The target is a heavy metal resistance transcriptional regulator from Thermotoga, or possibly one domain of it. The site we examined is mostly helical, with neighbouring strands and loops, and mixes hydrophobic side chains with many charged ones. Our binder was a nanobody.

The target sequence: MKLHELFHILSNETRLKILTLLLEKEMCVCQILASIGTTQPNISQHLHVLKNHGIVKSRREDSFVYYSIDERFLEKYPFLITILERARKEYGVKAVNSCSLQNLSNKE

The starting nanobody: QLQLVESGGGLVQAGGSLRLSCTASGSRRVMGWFRQGPGKEREFVAYILTRSGVTYYADSVKGRFTISRDNAKNTLYLQMNSLKSEDTAVYYCAAGDVLGLGNAVWGKGTRVTVSS

The two are predicted to dock like this:
Amino acid sequence: MKLHELFHILSNETRLKILTLLLEKEMCVCQILASIGTTQPNISQHLHVLKNHGIVKSRREDSFVYYSIDERFLEKYPFLITILERARKEYGVKAVNSCSLQNLSNKE
Amino acid sequence: QLQLVESGGGLVQAGGSLRLSCTASGSRRVMGWFRQGPGKEREFVAYILTRSGVTYYADSVKGRFTISRDNAKNTLYLQMNSLKSEDTAVYYCAAGDVLGLGNAVWGKGTRVTVSS
Repeated sequence: MKLHELFHILSNETRLKILTLLLEKEMCVCQILASIGTTQPNISQHLHVLKNHGIVKSRREDSFVYYSIDERFLEKYPFLITILERARKEYGVKAVNSCSLQNLSNKE
Repeated sequence: QLQLVESGGGLVQAGGSLRLSCTASGSRRVMGWFRQGPGKEREFVAYILTRSGVTYYADSVKGRFTISRDNAKNTLYLQMNSLKSEDTAVYYCAAGDVLGLGNAVWGKGTRVTVSS
């Protein structure tokens, strides 16, 4: 992936917030929604963009799909760790560790 | 079967230092430390990418803790300096092939108690 394509993908606030959360742990969609807020209806679409570009991976466990940053992506672009640390401090987003009944209602 | 054994936990005064070790029977792409304090959820402390040596730290420990690895011995270390009472926890070593260590192999943990 060329550098300008990477910056285009990262220019989205929601995608940056997702990546700041995934620096510390893998998360399912409901955990990401709970961490960022209920105003982000396109979380699944943003995760698909990130996955299609090789930035995140997914795995299925039980009834949930979990997302994590692809470690090879960080090995290729190690400067992103500093950028994402700055973004996490700027946004103040905190990871929620559980999928509550509130998070399950987002599935309809 | 990958096995992880932590050691080096104990009782220490605030401001003191401890070094934790984790001996691994094999290698994975990511190794890290997590901790669980009394009545709290397990939280991230630090990880290292084993092939490149890239490290990442939680804000609460950055500048005080140092993660390192002896590749020849498959041993992960956590040097903990300037310890505070909020660092009291069971510390877990983890190893896996993805960041966030979601399907990682975990050690049984080693207890660190920081007294004031």

Residues are numbered sequentially along each chain, not by an antibody scheme. All structures and binding changes were predicted computationally, and none was confirmed by measurement. Each variant was made from, and compared with, the best design so far, which we call the baseline.

## Variant 1: position 99

We began with L to V at position 99, which was predicted to strengthen binding. Valine lay against target I69, E71 and L74, just as leucine had, while binder V30 lost contact with target E71. These contacts did not explain the gain, though the shorter side chain may have fitted more comfortably. V99 was carried forward.

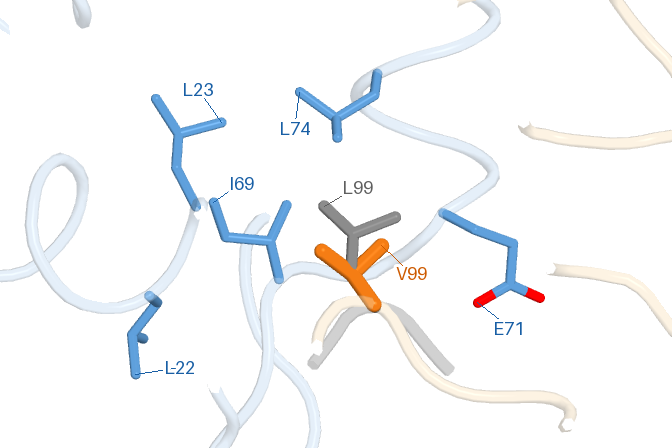
L to V at position 99, with the old side chain gray, the new one orange, and target L22, L23, I69, E71 and L74 blue. The close-ups each come from a single predicted structure, whose polar contacts are dashed; some don't hold up in repeat predictions, and the text doesn't count them.

## Variant 2: positions 56 and 98

With Y to V at position 56 and V to T at position 98, the modelled interface improved. Valine kept tyrosine's hydrophobic partners, target L23 and I81, but gave up target E24, E85 and a hydrogen bond to R88. Threonine only grazed target K57 and S68, where valine had rested.

Elsewhere, binder S52 gained a hydrogen bond to target E75, binder V54 met that same glutamate, and the backbone of binder Y57 bonded to target R88. Removing the ring perhaps let these neighbours settle closer, but neither mutation was tested alone. Both entered the baseline.

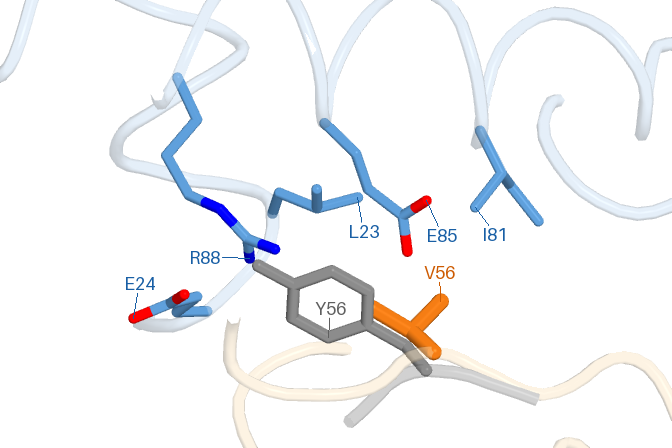
Y to V at position 56, beside target L23, E24, I81, E85 and R88.

## Variant 3: position 51

R to E at position 51 left predicted binding about the same. Arginine's salt bridge to target E75 disappeared, and glutamate found no lasting partner, which suggests that the bridge contributed little. The baseline kept R51.

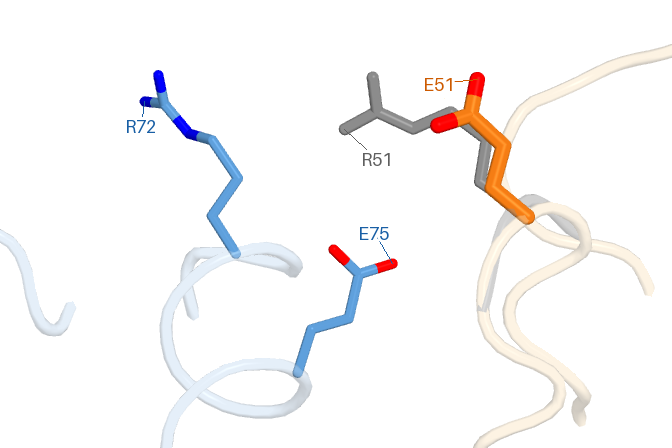
R to E at position 51, near target R72 and E75.

## Variant 4: positions 100 and 103

G to E at position 100 with N to L at position 103 was far inferior by the score. Glycine had skimmed target E24, K25 and E26, and asparagine had leaned on target R59. The variant could not be placed reliably, so repulsion between the new glutamate and the target's acids is only a possibility.

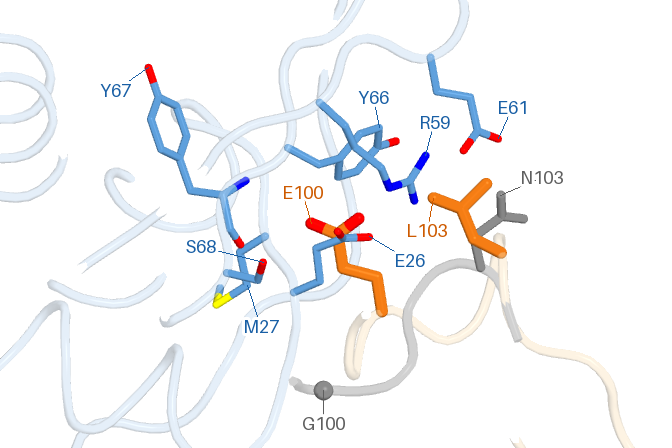
G to E at position 100 and N to L at position 103, overlaid on the baseline pose near target E26, R59 and Y66.

## Variant 5: positions 29 and 56

R to N at position 29 and V to M at position 56 together were predicted to weaken binding greatly. Asparagine replaced a salt bridge to target E71 with a hydrogen bond, while methionine retained target L23 and I81. Binder Y47 shifted its hydrogen bond from the backbone of target L23 to that of E24, and binder V54 left target E75. Lost charge, added bulk or both could have been responsible.

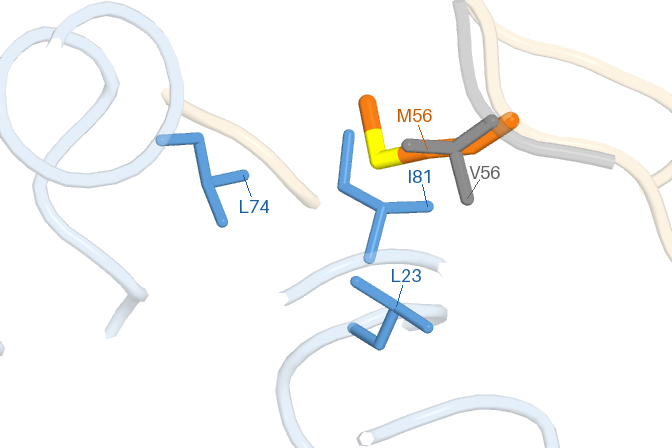
V to M at position 56, with target L23, L74 and I81.

## Variant 6: positions 52 and 99

The variant with S to F at position 52 and V to S at position 99 was predicted to bind more weakly. Phenylalanine still touched target E75 but lacked serine's hydrogen bond. Binder S99 bonded to the backbone of target I69, giving up valine's packing against I69, E71 and L74. The new bond apparently could not repay those losses.

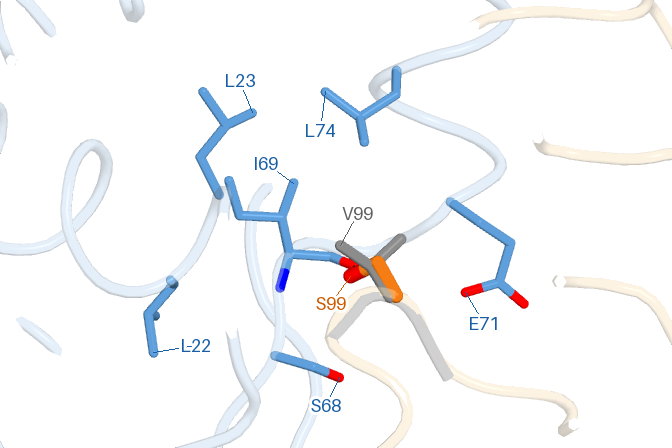
V to S at position 99, among target residues including I69, E71 and L74.

## Variant 7: position 47

After Y to V at position 47, the modelled interface deteriorated sharply. Tyrosine had formed a hydrogen bond to the backbone of target L23, and no dependable pose remained with valine. Valine has neither the reach nor the hydroxyl, so tyrosine probably served as an anchor.

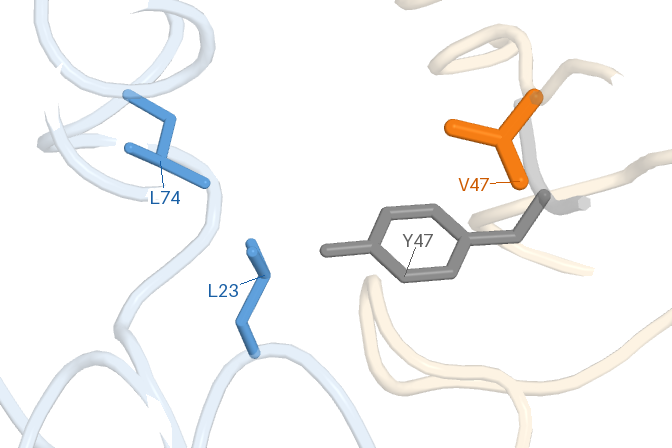
Y to V at position 47, near target L23 and L74.

## Variant 8: position 49

L to K at position 49 was far inferior by the score. Leucine had rested against target E71 and E75. Lysine formed salt bridges with both, but the nanobody sat in a different pose. Complementary charge, it seems, was no substitute for the original nonpolar fit.

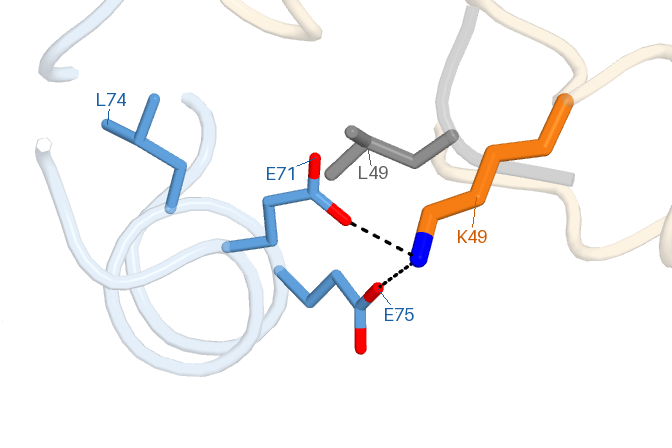
L to K at position 49, with target E71, L74 and E75.

## Variant 9: position 49

L to N at position 49 was predicted to weaken binding severely. Leucine's packing against target E71 and E75 gave way to an uncertain arrangement. Together with the lysine result, this pointed to a need for hydrophobic surface, even beside glutamates.

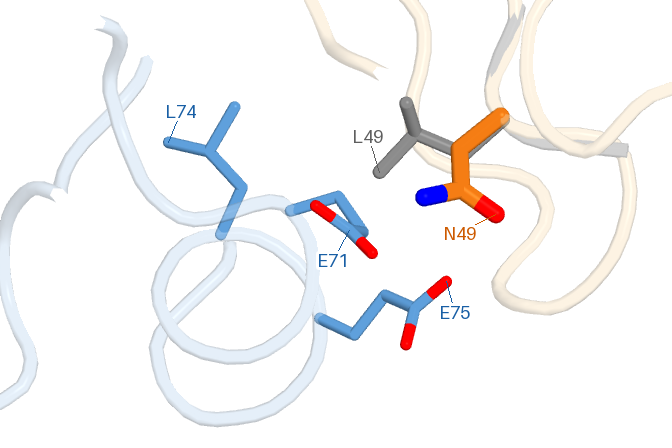
L to N at position 49, overlaid on the baseline pose by target E71, L74 and E75.

## Variant 10: positions 52 and 102

With S to Y at position 52 and G to L at position 102, the nanobody was predicted to bind much more weakly. Serine had hydrogen-bonded to target E75, and glycine had brushed target E26 and R59. No trustworthy pose emerged, and either larger side chain might have crowded the interface.

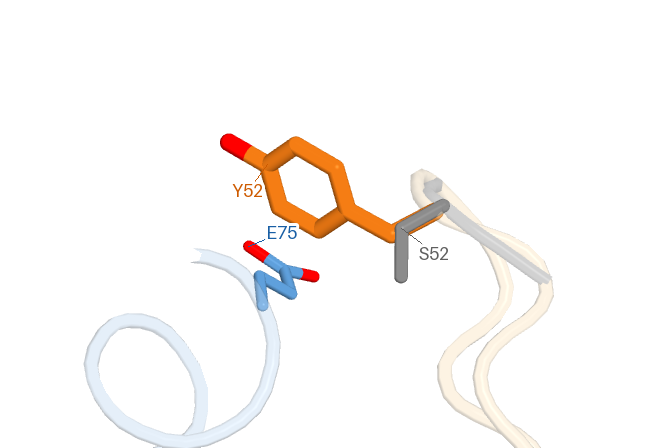
S to Y at position 52, superimposed on the baseline pose beside target E75.

## Variant 11: positions 100 and 103

G to K at position 100 with N to G at position 103 made the modelled interface deteriorate greatly. The pose was unresolved, and the side chain that had met target R59 was gone. Since both charges had now fared poorly at binder position 100, losing G100 or N103 may have mattered more than charge.

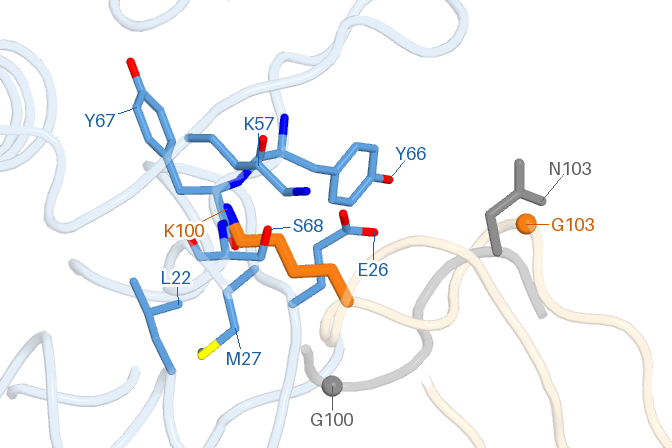
G to K at position 100 and N to G at position 103, overlaid on the baseline pose near target E26, K57 and S68.

## Variant 12: positions 29 and 54

R to K at position 29 with V to H at position 54 was superior by the score. Lysine kept the salt bridge to target E71 and added packing against it, without arginine's close approach to the positive target K57. Histidine lay against target P78 and I81, whereas valine had touched target E75. Less repulsion or the ring's hydrophobic contacts could have helped, although binder L49 lost target E71 and binder D59 lost target K89. Both mutations joined the baseline.

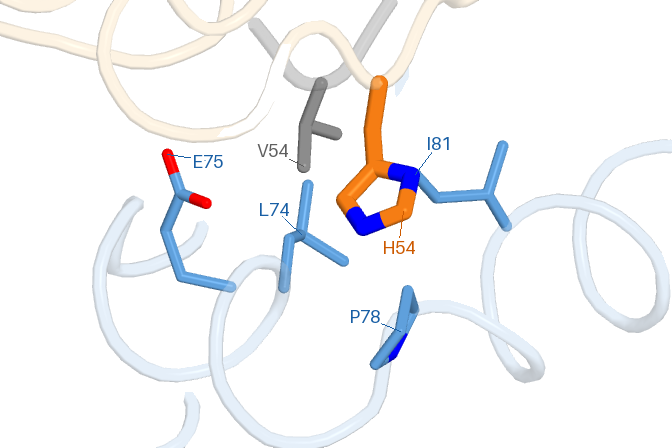
V to H at position 54, with target L74, E75, P78 and I81.

## Variant 13: positions 51 and 52

R to Y at position 51 plus S to R at position 52 was predicted to weaken binding drastically. Both original residues had engaged target E75, arginine by packing and serine by a hydrogen bond. Their replacements yielded no reliable pose, possibly for lack of room beside that helix.

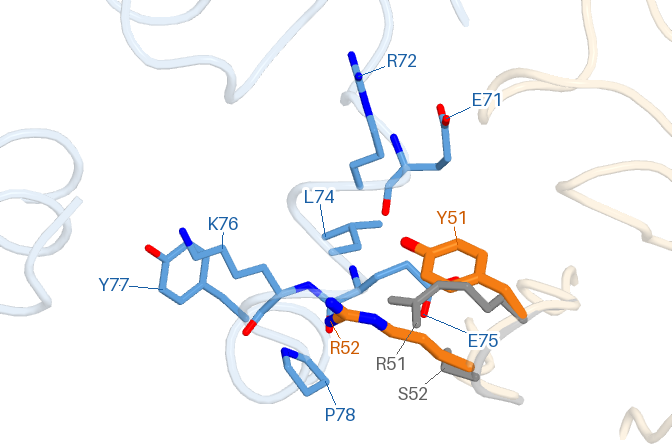
R to Y at position 51 and S to R at position 52, overlaid on the baseline pose near target R72, E75 and P78.

## Variant 14: position 52

S to K at position 52, on its own, was far inferior by the score. Lysine might seem a natural partner for target E75, yet the nanobody could no longer be placed with confidence. The position likely suited serine's short hydrogen bond donor better than a long, charged chain.

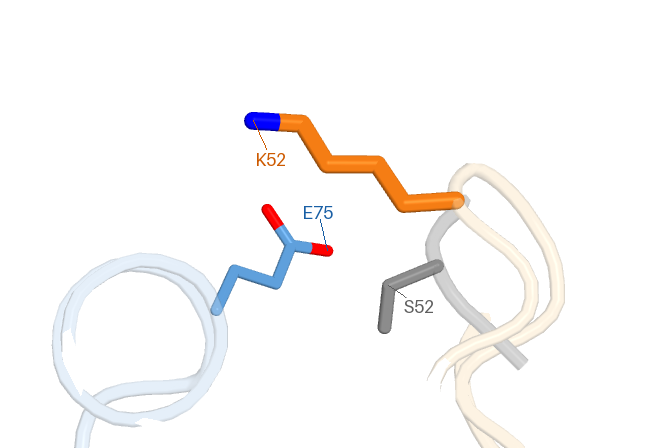
S to K at position 52, beside target E75.

## Variant 15: position 49

L to N at position 49, now on the updated baseline, was predicted to weaken binding greatly. Here leucine had lain against target L74 and E75, and asparagine again left the pose uncertain. That reinforced the case for a nonpolar residue.

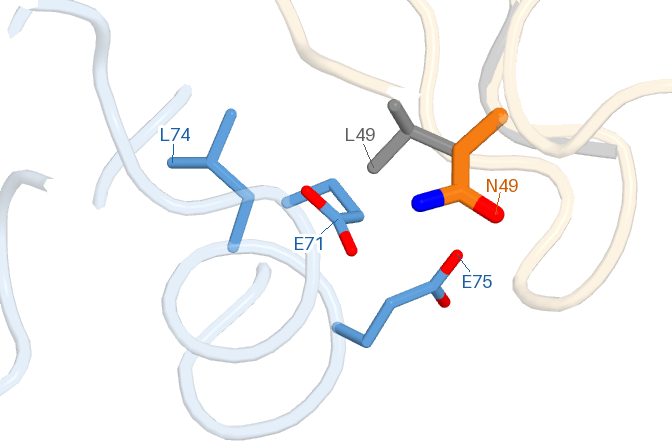
L to N at position 49, superimposed on the baseline pose with target E71, L74 and E75.

## Variant 16: position 98

With T to Y at position 98, the modelled interface deteriorated severely. Threonine had rested on target K57, while tyrosine gave no credible placement. The ring was plausibly too large for the space beside the target's strands.

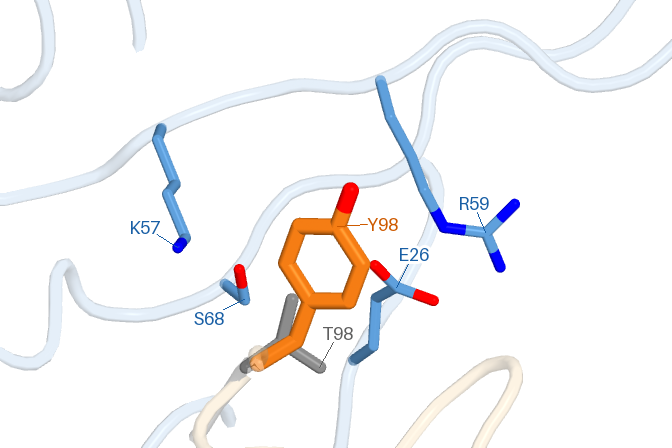
T to Y at position 98, overlaid on the baseline pose among target E26, K57, R59 and S68.

## Variant 17: positions 51 and 98

The variant combining R to Y at position 51 with T to Y at position 98 was predicted to bind far more weakly. The old residues had touched target E75 and K57, respectively, and the new contacts could not be established. Binder Y98 had been damaging alone, so we learned little about position 51.

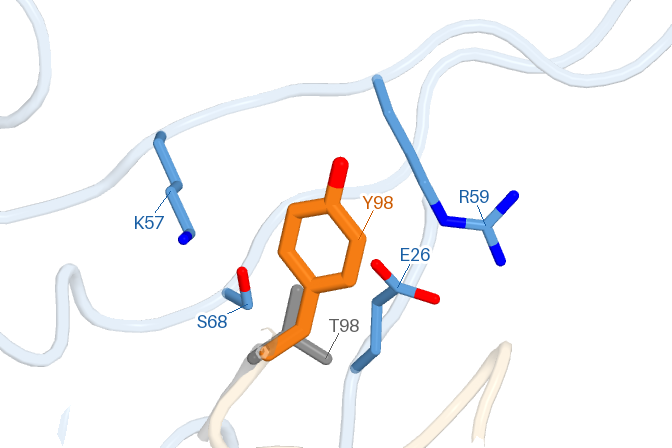
T to Y at position 98, with this variant laid onto the baseline pose near target E26, K57, R59 and S68.

## Variant 18: positions 29 and 98

K to R at position 29 with T to V at position 98 was far inferior by the score. Arginine kept the salt bridge to target E71 but pressed against the like-charged target R72. Valine retained target K57 and added S68, and binder V30 regained target E71. Repulsion or the missing threonine hydroxyl may have outweighed the extra packing.

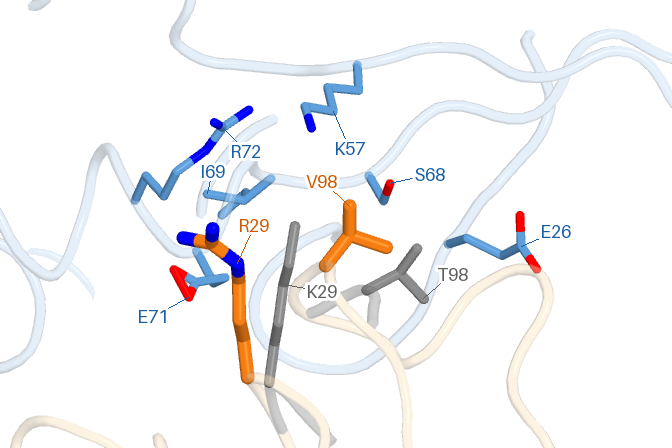
K to R at position 29 and T to V at position 98, near target K57, S68, E71 and R72.

## What this target wants from a binder

The best design was variant 12, which was predicted to bind far more tightly than the start and had a confidently modelled interface. It carried K29, H54, V56, T98 and V99.

Its sequence: QLQLVESGGGLVQAGGSLRLSCTASGSRKVMGWFRQGPGKEREFVAYILTRSGHTVYADSVKGRFTISRDNAKNTLYLQMNSLKSEDTAVYYCAAGDTVGLGNAVWGKGTRVTVSS

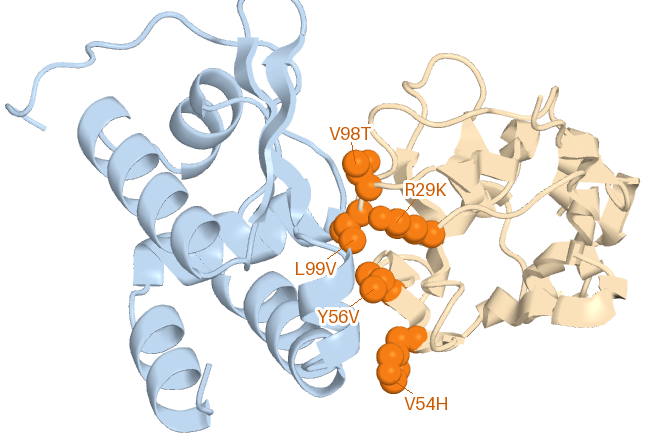
The final complex, with the target pale blue, the binder pale orange and side chains that differ from the start as orange spheres.

The predictions favored compact nonpolar side chains at the heart of the interface: binder V99 against target I69 and L74, binder V56 against target L23 and I81, and binder L49 against target L74 and E75. They also favored hydrogen bonds from binder Y47 to the target L23 backbone and from the small binder S52 to target E75. Binder K29 paired with target E71, binder H54 covered target P78 and I81, and binder T98 met target K57, though these three, like V56, arrived in paired mutations. Binder D59 and K62 made salt bridges to target R88 and E85 but were never varied.

The predictions disfavored polar residues at binder position 49, valine at 47, and long or bulky side chains at 52 and 98. Replacing the binder's glycines at 100 or 102 also fared poorly, though only ever alongside another mutation. Above all, an acidic neighbour on the target was not reason enough to add a positive charge, because in these models fit appeared to come first.